Biochemist: The target is thioredoxin from Moritella, a small redox protein, and the binder is a nanobody.

Target sequence: MNKDIFNVTDASFAQDVLESDVPVVVEFWAEWCEPCKLTGLNLVEAAGEYAGKIKVAKLDIGDNVSTQNKFDVRGVPTLMLFKKGKVEATSVGAMSKMKIFSFIDSAI

Starting nanobody: QVQLQESGGGLVQPGGSLRLSCAASGSTFVLDVMGWYRQAPGKQREQVATIFIDGVAGYADSVKGRFTISRDNAKNTVYLQMNSLKPEDTAVYYCNAYRRVSTRFDLVSWGQGTQVTVSS

Modelled complex:
């Protein structure tokens, strides 16, 4: 059971997200982005609640510009749910715990 | 319609200095975060430094102590002072900007890039 959010990079994204056997929720974030901190804390709770059903990851757009550009991530924080290698859902802006749960439930 | 234009790149010997400038034009709103990125041949674009409108700055580990980011808010211009330059600093340097919109920061624009070459 993965209790933590794992980090992904331009180099690891395909293996860890696109080739994943379970859906992966990715937070696109930046260190300078204060609203990203609260969303990240709420994602830790989602990782626990959905353990075994999804994986939860973070991608720092400051050092992973290729992936940011590939998925046209224009704002931070942004959540994307990947399912079978494709973007199933996207939400832009800070998210409460309940909003994150609804986001996941509607897409899995 | 915000346009970002870098300048100040060039050829310099190892240990030398350059100062990059990036001027934003056409903005009717505050550019909350401005930053410098670089892309070396065959590598991905990576963050070098960022600065908030209030002057709070952050740096990549590889440039700490050698590079200083600053901004002139009246001119909507961000600067990168690069000292003690090394061959591995050779890259095209790009600036960008974000604006705060409610609970998020949105990318405004990227500049066209300016070449920095550190070579003997």
């Amino acid at each position: 059971m993965n209790k933590d959010i794992f980090n992904v990079t331009d180099a690891s994204f395909a293996q860890d997200v696109l080739e994943s056997d379970v859906p992966v929720v990715v937070e696109f974030w930046a260190e300078w982005c204060e609203p990203c901190k609260l969303t990240g804390l709420n994602l830790v709770e989602a990782a626990g609640e959905y353990a075994g059903k999804i994986k939860v990851a973070k991608l720092d757009i400051g050092d992973n510009v290729s992936t940011q550009n590939k998925f046209d991530v224009r704002g931070v924080p942004t959540l994307m749910l990947f399912k079978k290698g494709k973007v199933e859902a996207t939400s832009v802006g800070a998210m409460s715990k309940m909003k994150i749960f609804s986001f996941i439930d509607s897409a899995i | 319609q915000v346009q970002l234009q870098e300048s100040g790149g060039g050829l310099v010997q190892p240990g030398g200095s350059l100062r990059l400038s990036c001027a934003a034009s056409g903005s009717t709103f505050v550019l909350d975060v401005m930053g410098w990125y670089r892309q070396a041949p065959g590598k991905q674009r990576e963050q070098v430094a960022t600065i908030f409108i209030d002057g709070v700055a952050g740096y990549a580990d590889s440039v700490k102590g050698r590079f200083t980011i600053s901004r002139d808010n009246a001119k909507n211009t961000v600067y990168l002072q690069m000292n003690s330059l090394k061959p591995e600093d050779t890259a095209v340097y790009y600036c960008n900007a974000y604006r705060r919109v409610s609970t998020r920061f949105d990318l405004v624009s990227w500049g066209q890039g300016t070449q920095v070459t550190v070579s003997s």

Where do they meet?

Structural biologist: Every structure and binding outcome here is computed, not measured. Numbering runs sequentially along each chain, without an antibody scheme. The site spans the target's W32 to P35, I61 to Q68, the R74 to P77 loop, and the stretch around G93.

The nanobody's V33 in CDR1, T50 and F52 in CDR2, and Y98 and F105 in CDR3 surround target W32. Its F105 and L107 form backbone hydrogen bonds with target V76 and R74, respectively. Framework residues Y37, R45, Q47 and W110 cover target G62 and V65.

Biochemist: Tell me plainly whether F52Y with Y98R is predicted to help or harm binding.

Structural biologist: It harms it badly, and the modelled pose changes. Both positions leave target W32. Y52 lies against target I61, G62 and V65, hydrogen-bonding to the I61 backbone, while R98 loses the bond to target Q68 and meets target R74, where like charges may repel. The starting design remains our baseline, the best so far, on which each round builds.

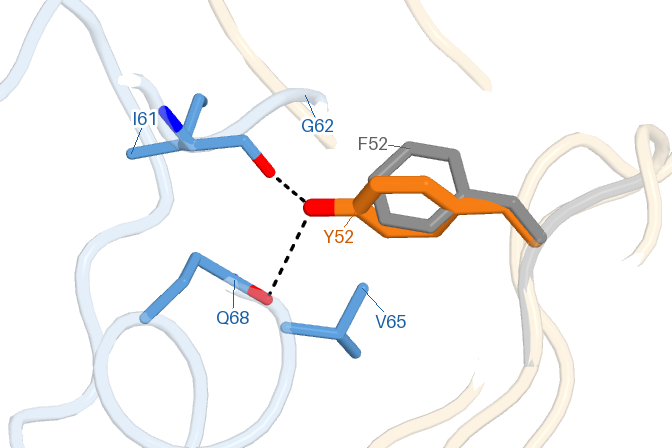
F52Y near target I61, G62, V65 and Q68, with the old binder laid onto the new pose, the old side chain gray, the new orange and target residues blue. These views use one predicted model apiece and draw its polar contacts as dashes; the text follows the consensus of the predictions, so the two can differ.

Biochemist: Would D106T with L107I be expected to bind more weakly than the baseline, or more strongly?

Structural biologist: Far more weakly, most likely. Binder D106 only grazes target R74 and G75, while L107 rests against R74. Both replacements branch close to the backbone and might disturb its hydrogen bonding, but no reliable pose emerges to show that.

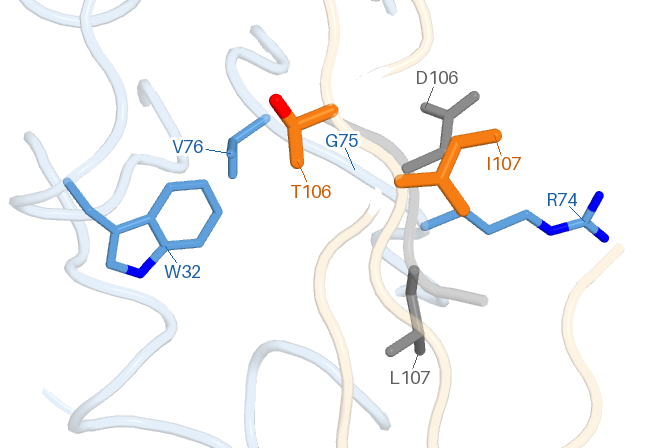
D106T and L107I with target W32, R74, G75 and V76.

Biochemist: Should Y98L with F105Q be avoided?

Structural biologist: Yes, predicted binding drops sharply. The pair removes two aromatic rings from target W32, along with the hydroxyl that can bond to target Q68. Lost packing is a plausible cause, though the variant cannot be placed confidently.

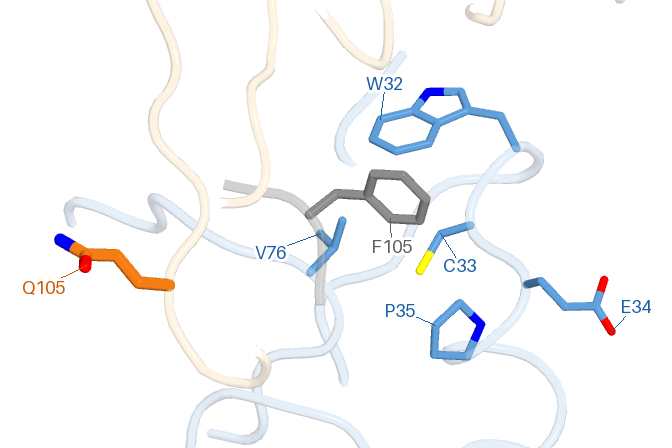
F105Q laid onto the baseline pose, with target W32, C33, P35 and V76.

Biochemist: Is D106K a predicted gain-of-affinity substitution?

Structural biologist: No, it greatly reduces predicted affinity and leaves the pose uncertain. The aspartate's slight contacts don't explain so large a loss. I infer that a positive charge is unwelcome beside target R74.

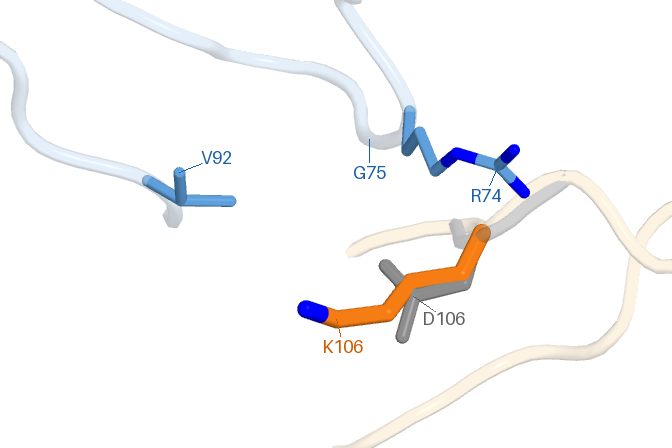
D106K laid onto the baseline pose, with target R74, G75 and V92.

Biochemist: Does Y98Q with R104L help or harm?

Structural biologist: It harms predicted binding severely, with no dependable pose. Glutamine cannot reproduce the broad ring that Y98 sets against target W32 and I61, and leucine replaces an arginine touching target G93. Either could contribute.

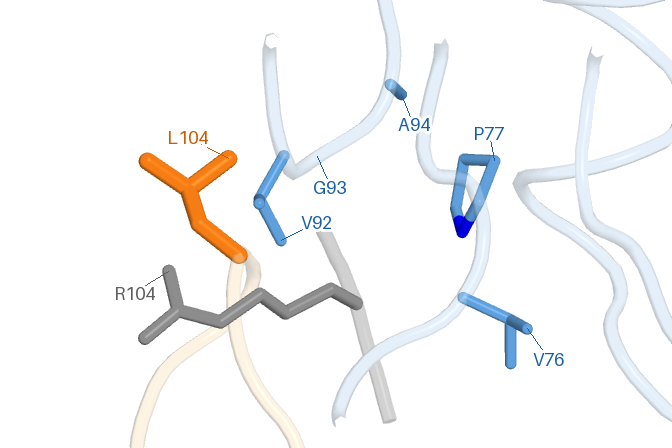
R104L laid onto the baseline pose, with target V92, G93 and A94.

Biochemist: Would R100D with T103W make modelled binding weaker or stronger?

Structural biologist: Much weaker, most likely. In the baseline's CDR3, R100 brushes target P35 and T103 hydrogen-bonds to the backbone of target A94. Tryptophan may be too bulky there, or the charge reversal may unsettle the loop; without a trustworthy pose I can't distinguish them.

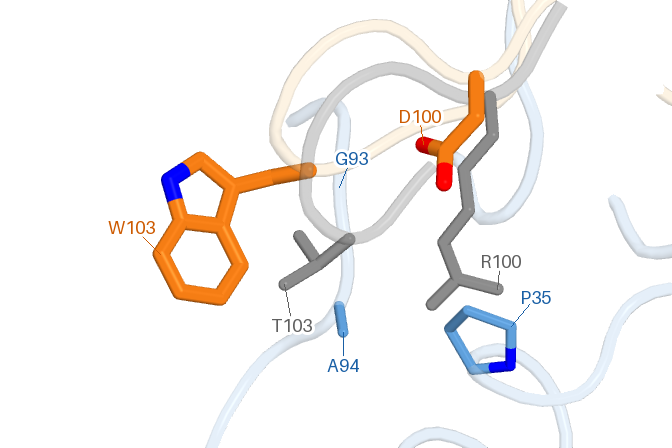
T103W and R100D laid onto the baseline pose, with target P35, G93 and A94.

Biochemist: Should we avoid Y98I with T103H?

Structural biologist: Yes, computed binding falls steeply, and no clear pose remains. Isoleucine stays hydrophobic but offers neither a ring for target W32 nor a hydroxyl for target Q68. Histidine may also fit poorly where the smaller threonine meets target A94.

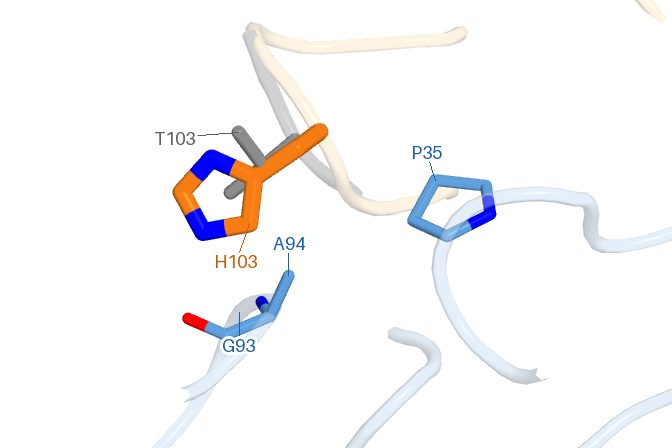
T103H laid onto the baseline pose, with target P35, G93 and A94.

Biochemist: Is L107Q expected to gain affinity?

Structural biologist: No, a large loss is expected, and the pose is unresolved. Glutamine could still make leucine's backbone bond to target R74, so the side chain probably matters too, perhaps as a nonpolar partner for that arginine's hydrocarbon stem.

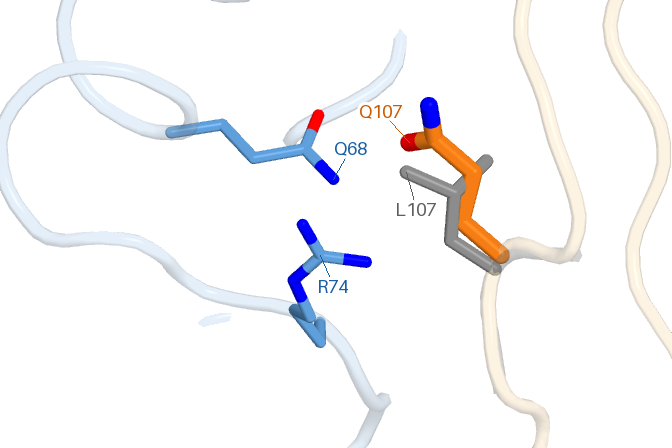
L107Q laid onto the baseline pose, with target Q68 and R74.

Biochemist: Plainly, does Y98S help or harm?

Structural biologist: It does great harm to predicted binding, leaving no convincing pose. This round isolates binder Y98. Serine keeps a hydroxyl, but is presumably too short to reach target Q68 or fill the space against target W32 and I61.

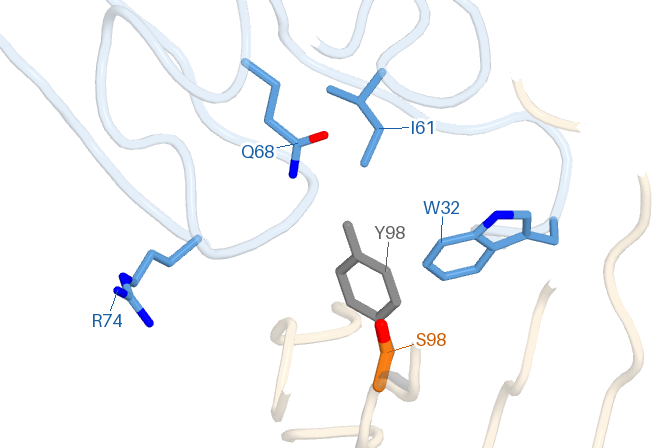
Y98S laid onto the baseline pose, with target W32, I61, Q68 and R74.

Biochemist: Would Y98R with F105K come out weaker or stronger?

Structural biologist: Far weaker, by prediction, with its placement uncertain. Flexible, positive side chains replace two rings on target W32. That probably sacrifices nonpolar packing, and position 98 again brings positive charge toward target R74.

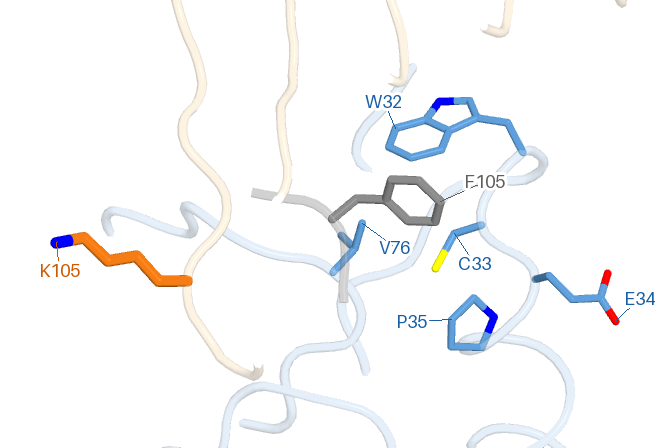
F105K laid onto the baseline pose, with target W32, C33, P35 and V76.

Biochemist: Should V33F with T103D be avoided?

Structural biologist: No, it boosts predicted binding, and both substitutions enter the baseline. F33 contacts target W32 as valine does, though binder T50 loses touch with it. D103 keeps a hydrogen bond to the target A94 backbone, adds another from its own backbone, and reaches target G93. That closer fit may explain the gain, but neither substitution is isolated.

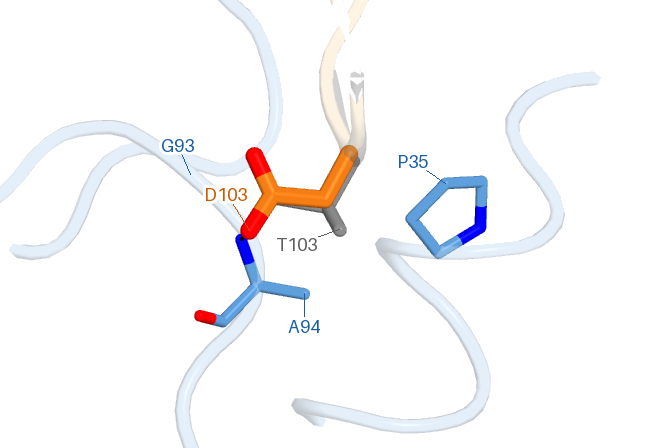
T103D with target P35, G93 and A94.

Biochemist: Is F33V with R104Y a predicted gain in affinity?

Structural biologist: Yes, modelled affinity improves. Y104 lies across target V92 and G93, where arginine meets only G93; a flat ring plausibly suits that nonpolar patch. V33 still touches target W32, binder T50 and Y37 regain target W32 and G62 respectively, and D103 loses its added backbone bond. With valine restored, the new baseline carries just T103D and R104Y, so V33F isn't needed to improve on the start.

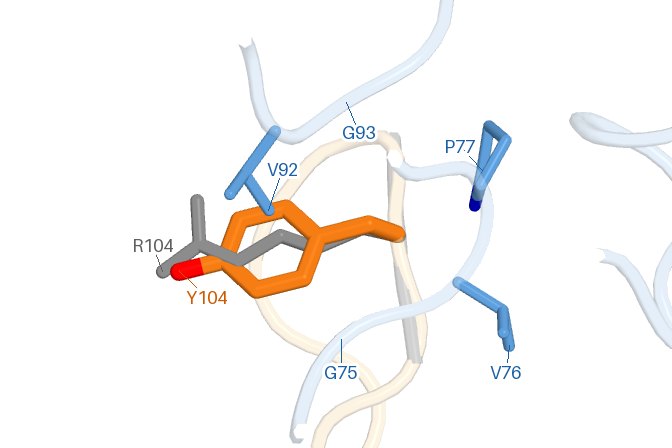
R104Y with target G75, V76, P77, V92 and G93.

Biochemist: Tell me whether T50L with F52L helps or harms.

Structural biologist: It harms computed binding greatly. L50 still meets target W32, but L52 hardly reaches it. Elsewhere, binder Y37 leaves target G62, and binder Q47 and L107 each lose a hydrogen bond, to target D63 and R74 respectively. Reshaping CDR2 may shift the wider interface.

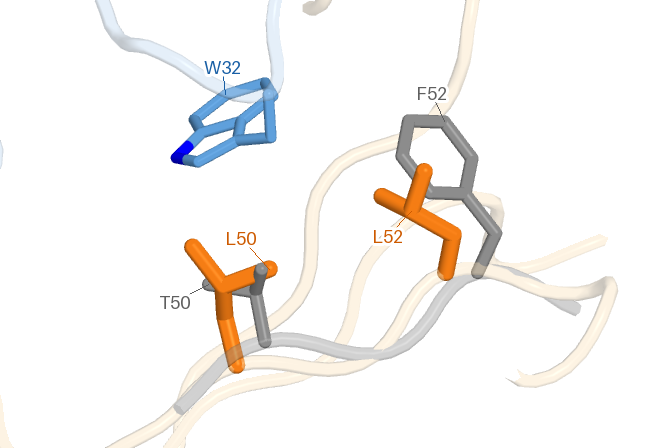
T50L and F52L with target W32.

Biochemist: Would D103G with F105Y be predicted to bind more weakly or more strongly?

Structural biologist: Probably neither; they're roughly equal, so the baseline stays. Glycine gives up packing against target G93 and A94 but bonds to A94 through its backbone. Y105 keeps target W32, P35 and the V76 bond while adding C33, and binder Y104 picks up target G75. Gains and losses may cancel.

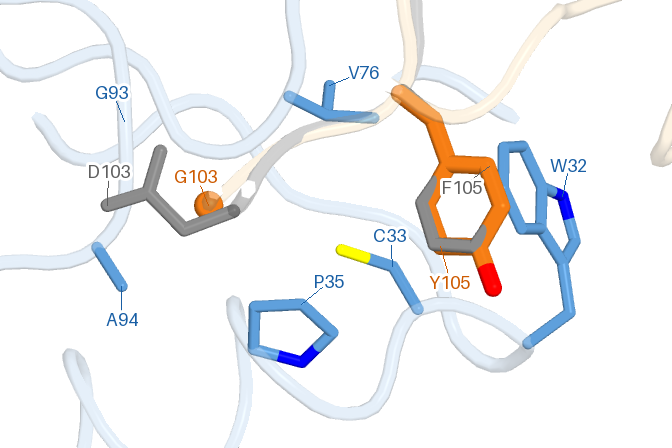
F105Y and D103G with target W32, C33, P35, V76, G93 and A94.

Biochemist: Should Y104H with D106L be avoided?

Structural biologist: Not necessarily; it's predicted to be neutral, and isn't carried forward. Histidine's ring covers the same target V92 and G93, and leucine, like aspartate, only skims target R74 and G75. Binder D103 regains its backbone bond with target A94, while binder Q44 leaves target D10. A negative charge at 106 appears dispensable here.

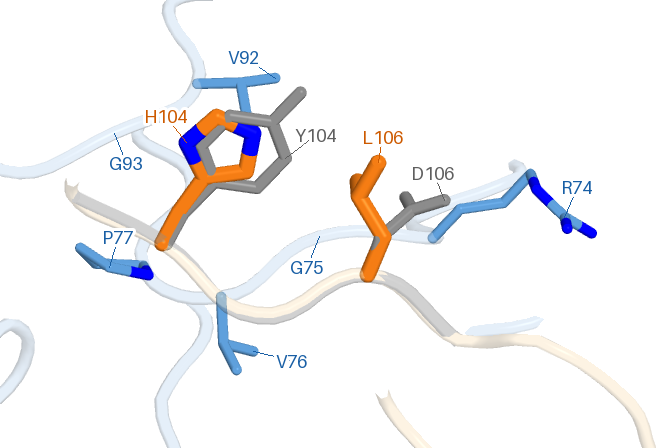
Y104H and D106L with target R74, G75, V92 and G93.

Biochemist: Does F52Y with L107M gain affinity in the predictions?

Structural biologist: No, predicted affinity falls a long way. Y52 stays on target W32 and adds a hydrogen bond to its backbone, and M107 keeps leucine's contacts with target R74. Binder Q47 loses its bond to target D63, but contacts with target V65 and A94 are gained. The contacts don't explain this result.

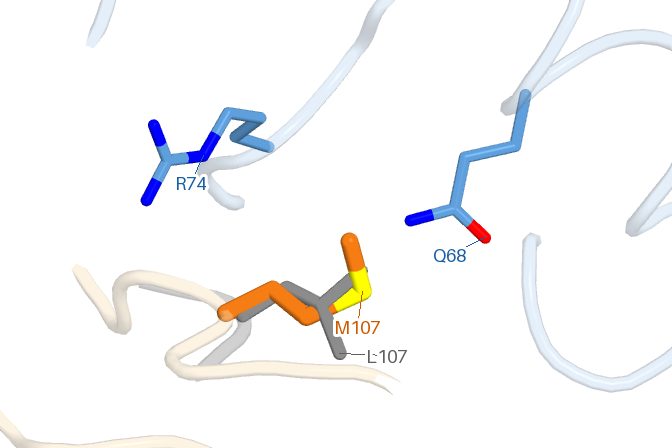
L107M with target Q68 and R74.

Biochemist: Does F52N help or harm?

Structural biologist: It helps predicted binding and joins the baseline. Phenylalanine rests on target W32, whereas asparagine makes no consistent target contact. Binder Y37 shifts from target G62 to V65, D103 recovers its backbone bond with target A94, and Q47 loses its bond to target D63. A small polar residue may let the nanobody settle better, but similar shifts accompany the previous round's loss, so the cause is unclear.

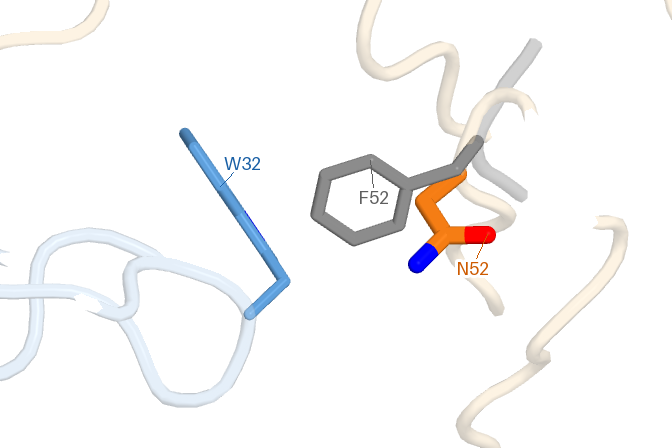
F52N with target W32.

Biochemist: Would D106H with L107P leave expected binding weaker or stronger?

Structural biologist: Much weaker, most likely. Proline still touches target R74 but has no backbone NH, and the hydrogen bond there disappears. H106 loses aspartate's glancing contacts. Binder Y98 loses target I61 and Q68, and D103 its backbone bond with target A94. New contacts with target P35 and G75 apparently don't compensate. I suspect proline distorts CDR3, though it isn't tested alone.

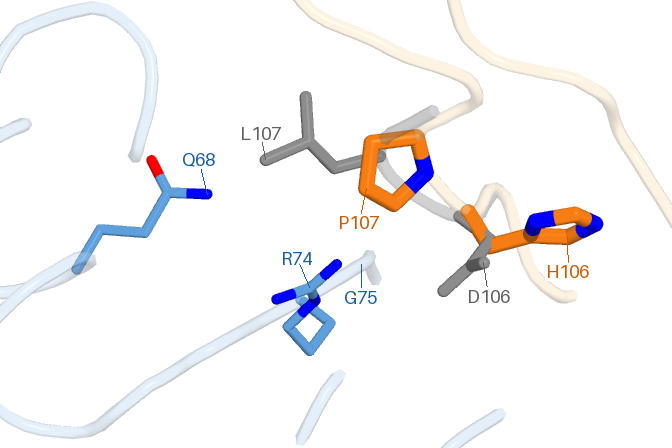
L107P and D106H with target Q68, R74 and G75.

Biochemist: Which design comes out best overall?

Structural biologist: The one carrying F52N, T103D and R104Y. It is predicted to bind far better than the start, with a confidently modelled interface.

Final sequence: QVQLQESGGGLVQPGGSLRLSCAASGSTFVLDVMGWYRQAPGKQREQVATINIDGVAGYADSVKGRFTISRDNAKNTVYLQMNSLKPEDTAVYYCNAYRRVSDYFDLVSWGQGTQVTVSS

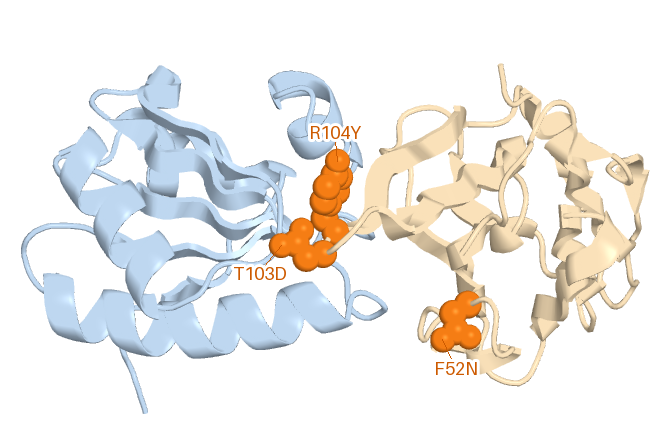
The whole final complex, with the target pale blue, the binder pale orange and the side chains that differ from the start as orange spheres.

Biochemist: What does this target want from a binder?

Structural biologist: The predictions favor aromatic rings against target W32: tyrosine at binder position 98, also reaching target I61 and Q68, and phenylalanine or perhaps tyrosine at 105. They favor leucine at 107, with the CDR3 backbone bonded to target R74 and V76. Aspartate at 103 and tyrosine at 104 together suit target V92 to A94, although glycine and histidine, respectively, are tolerated in paired substitutions. Asparagine is preferred at binder position 52, with the small V33 and T50 retained beside target W32. The framework contacts with target G62 and V65 are present, but no round substitutes those binder residues.

The predictions disfavor serine at 98, lysine at 106 and glutamine at 107, each on its own. From paired substitutions, and so less certainly, they also argue against other replacements of Y98, glutamine or lysine at 105, bulky rings at 103, tyrosine at 52, leucines at 50 and 52, and isoleucine, methionine or proline at 107.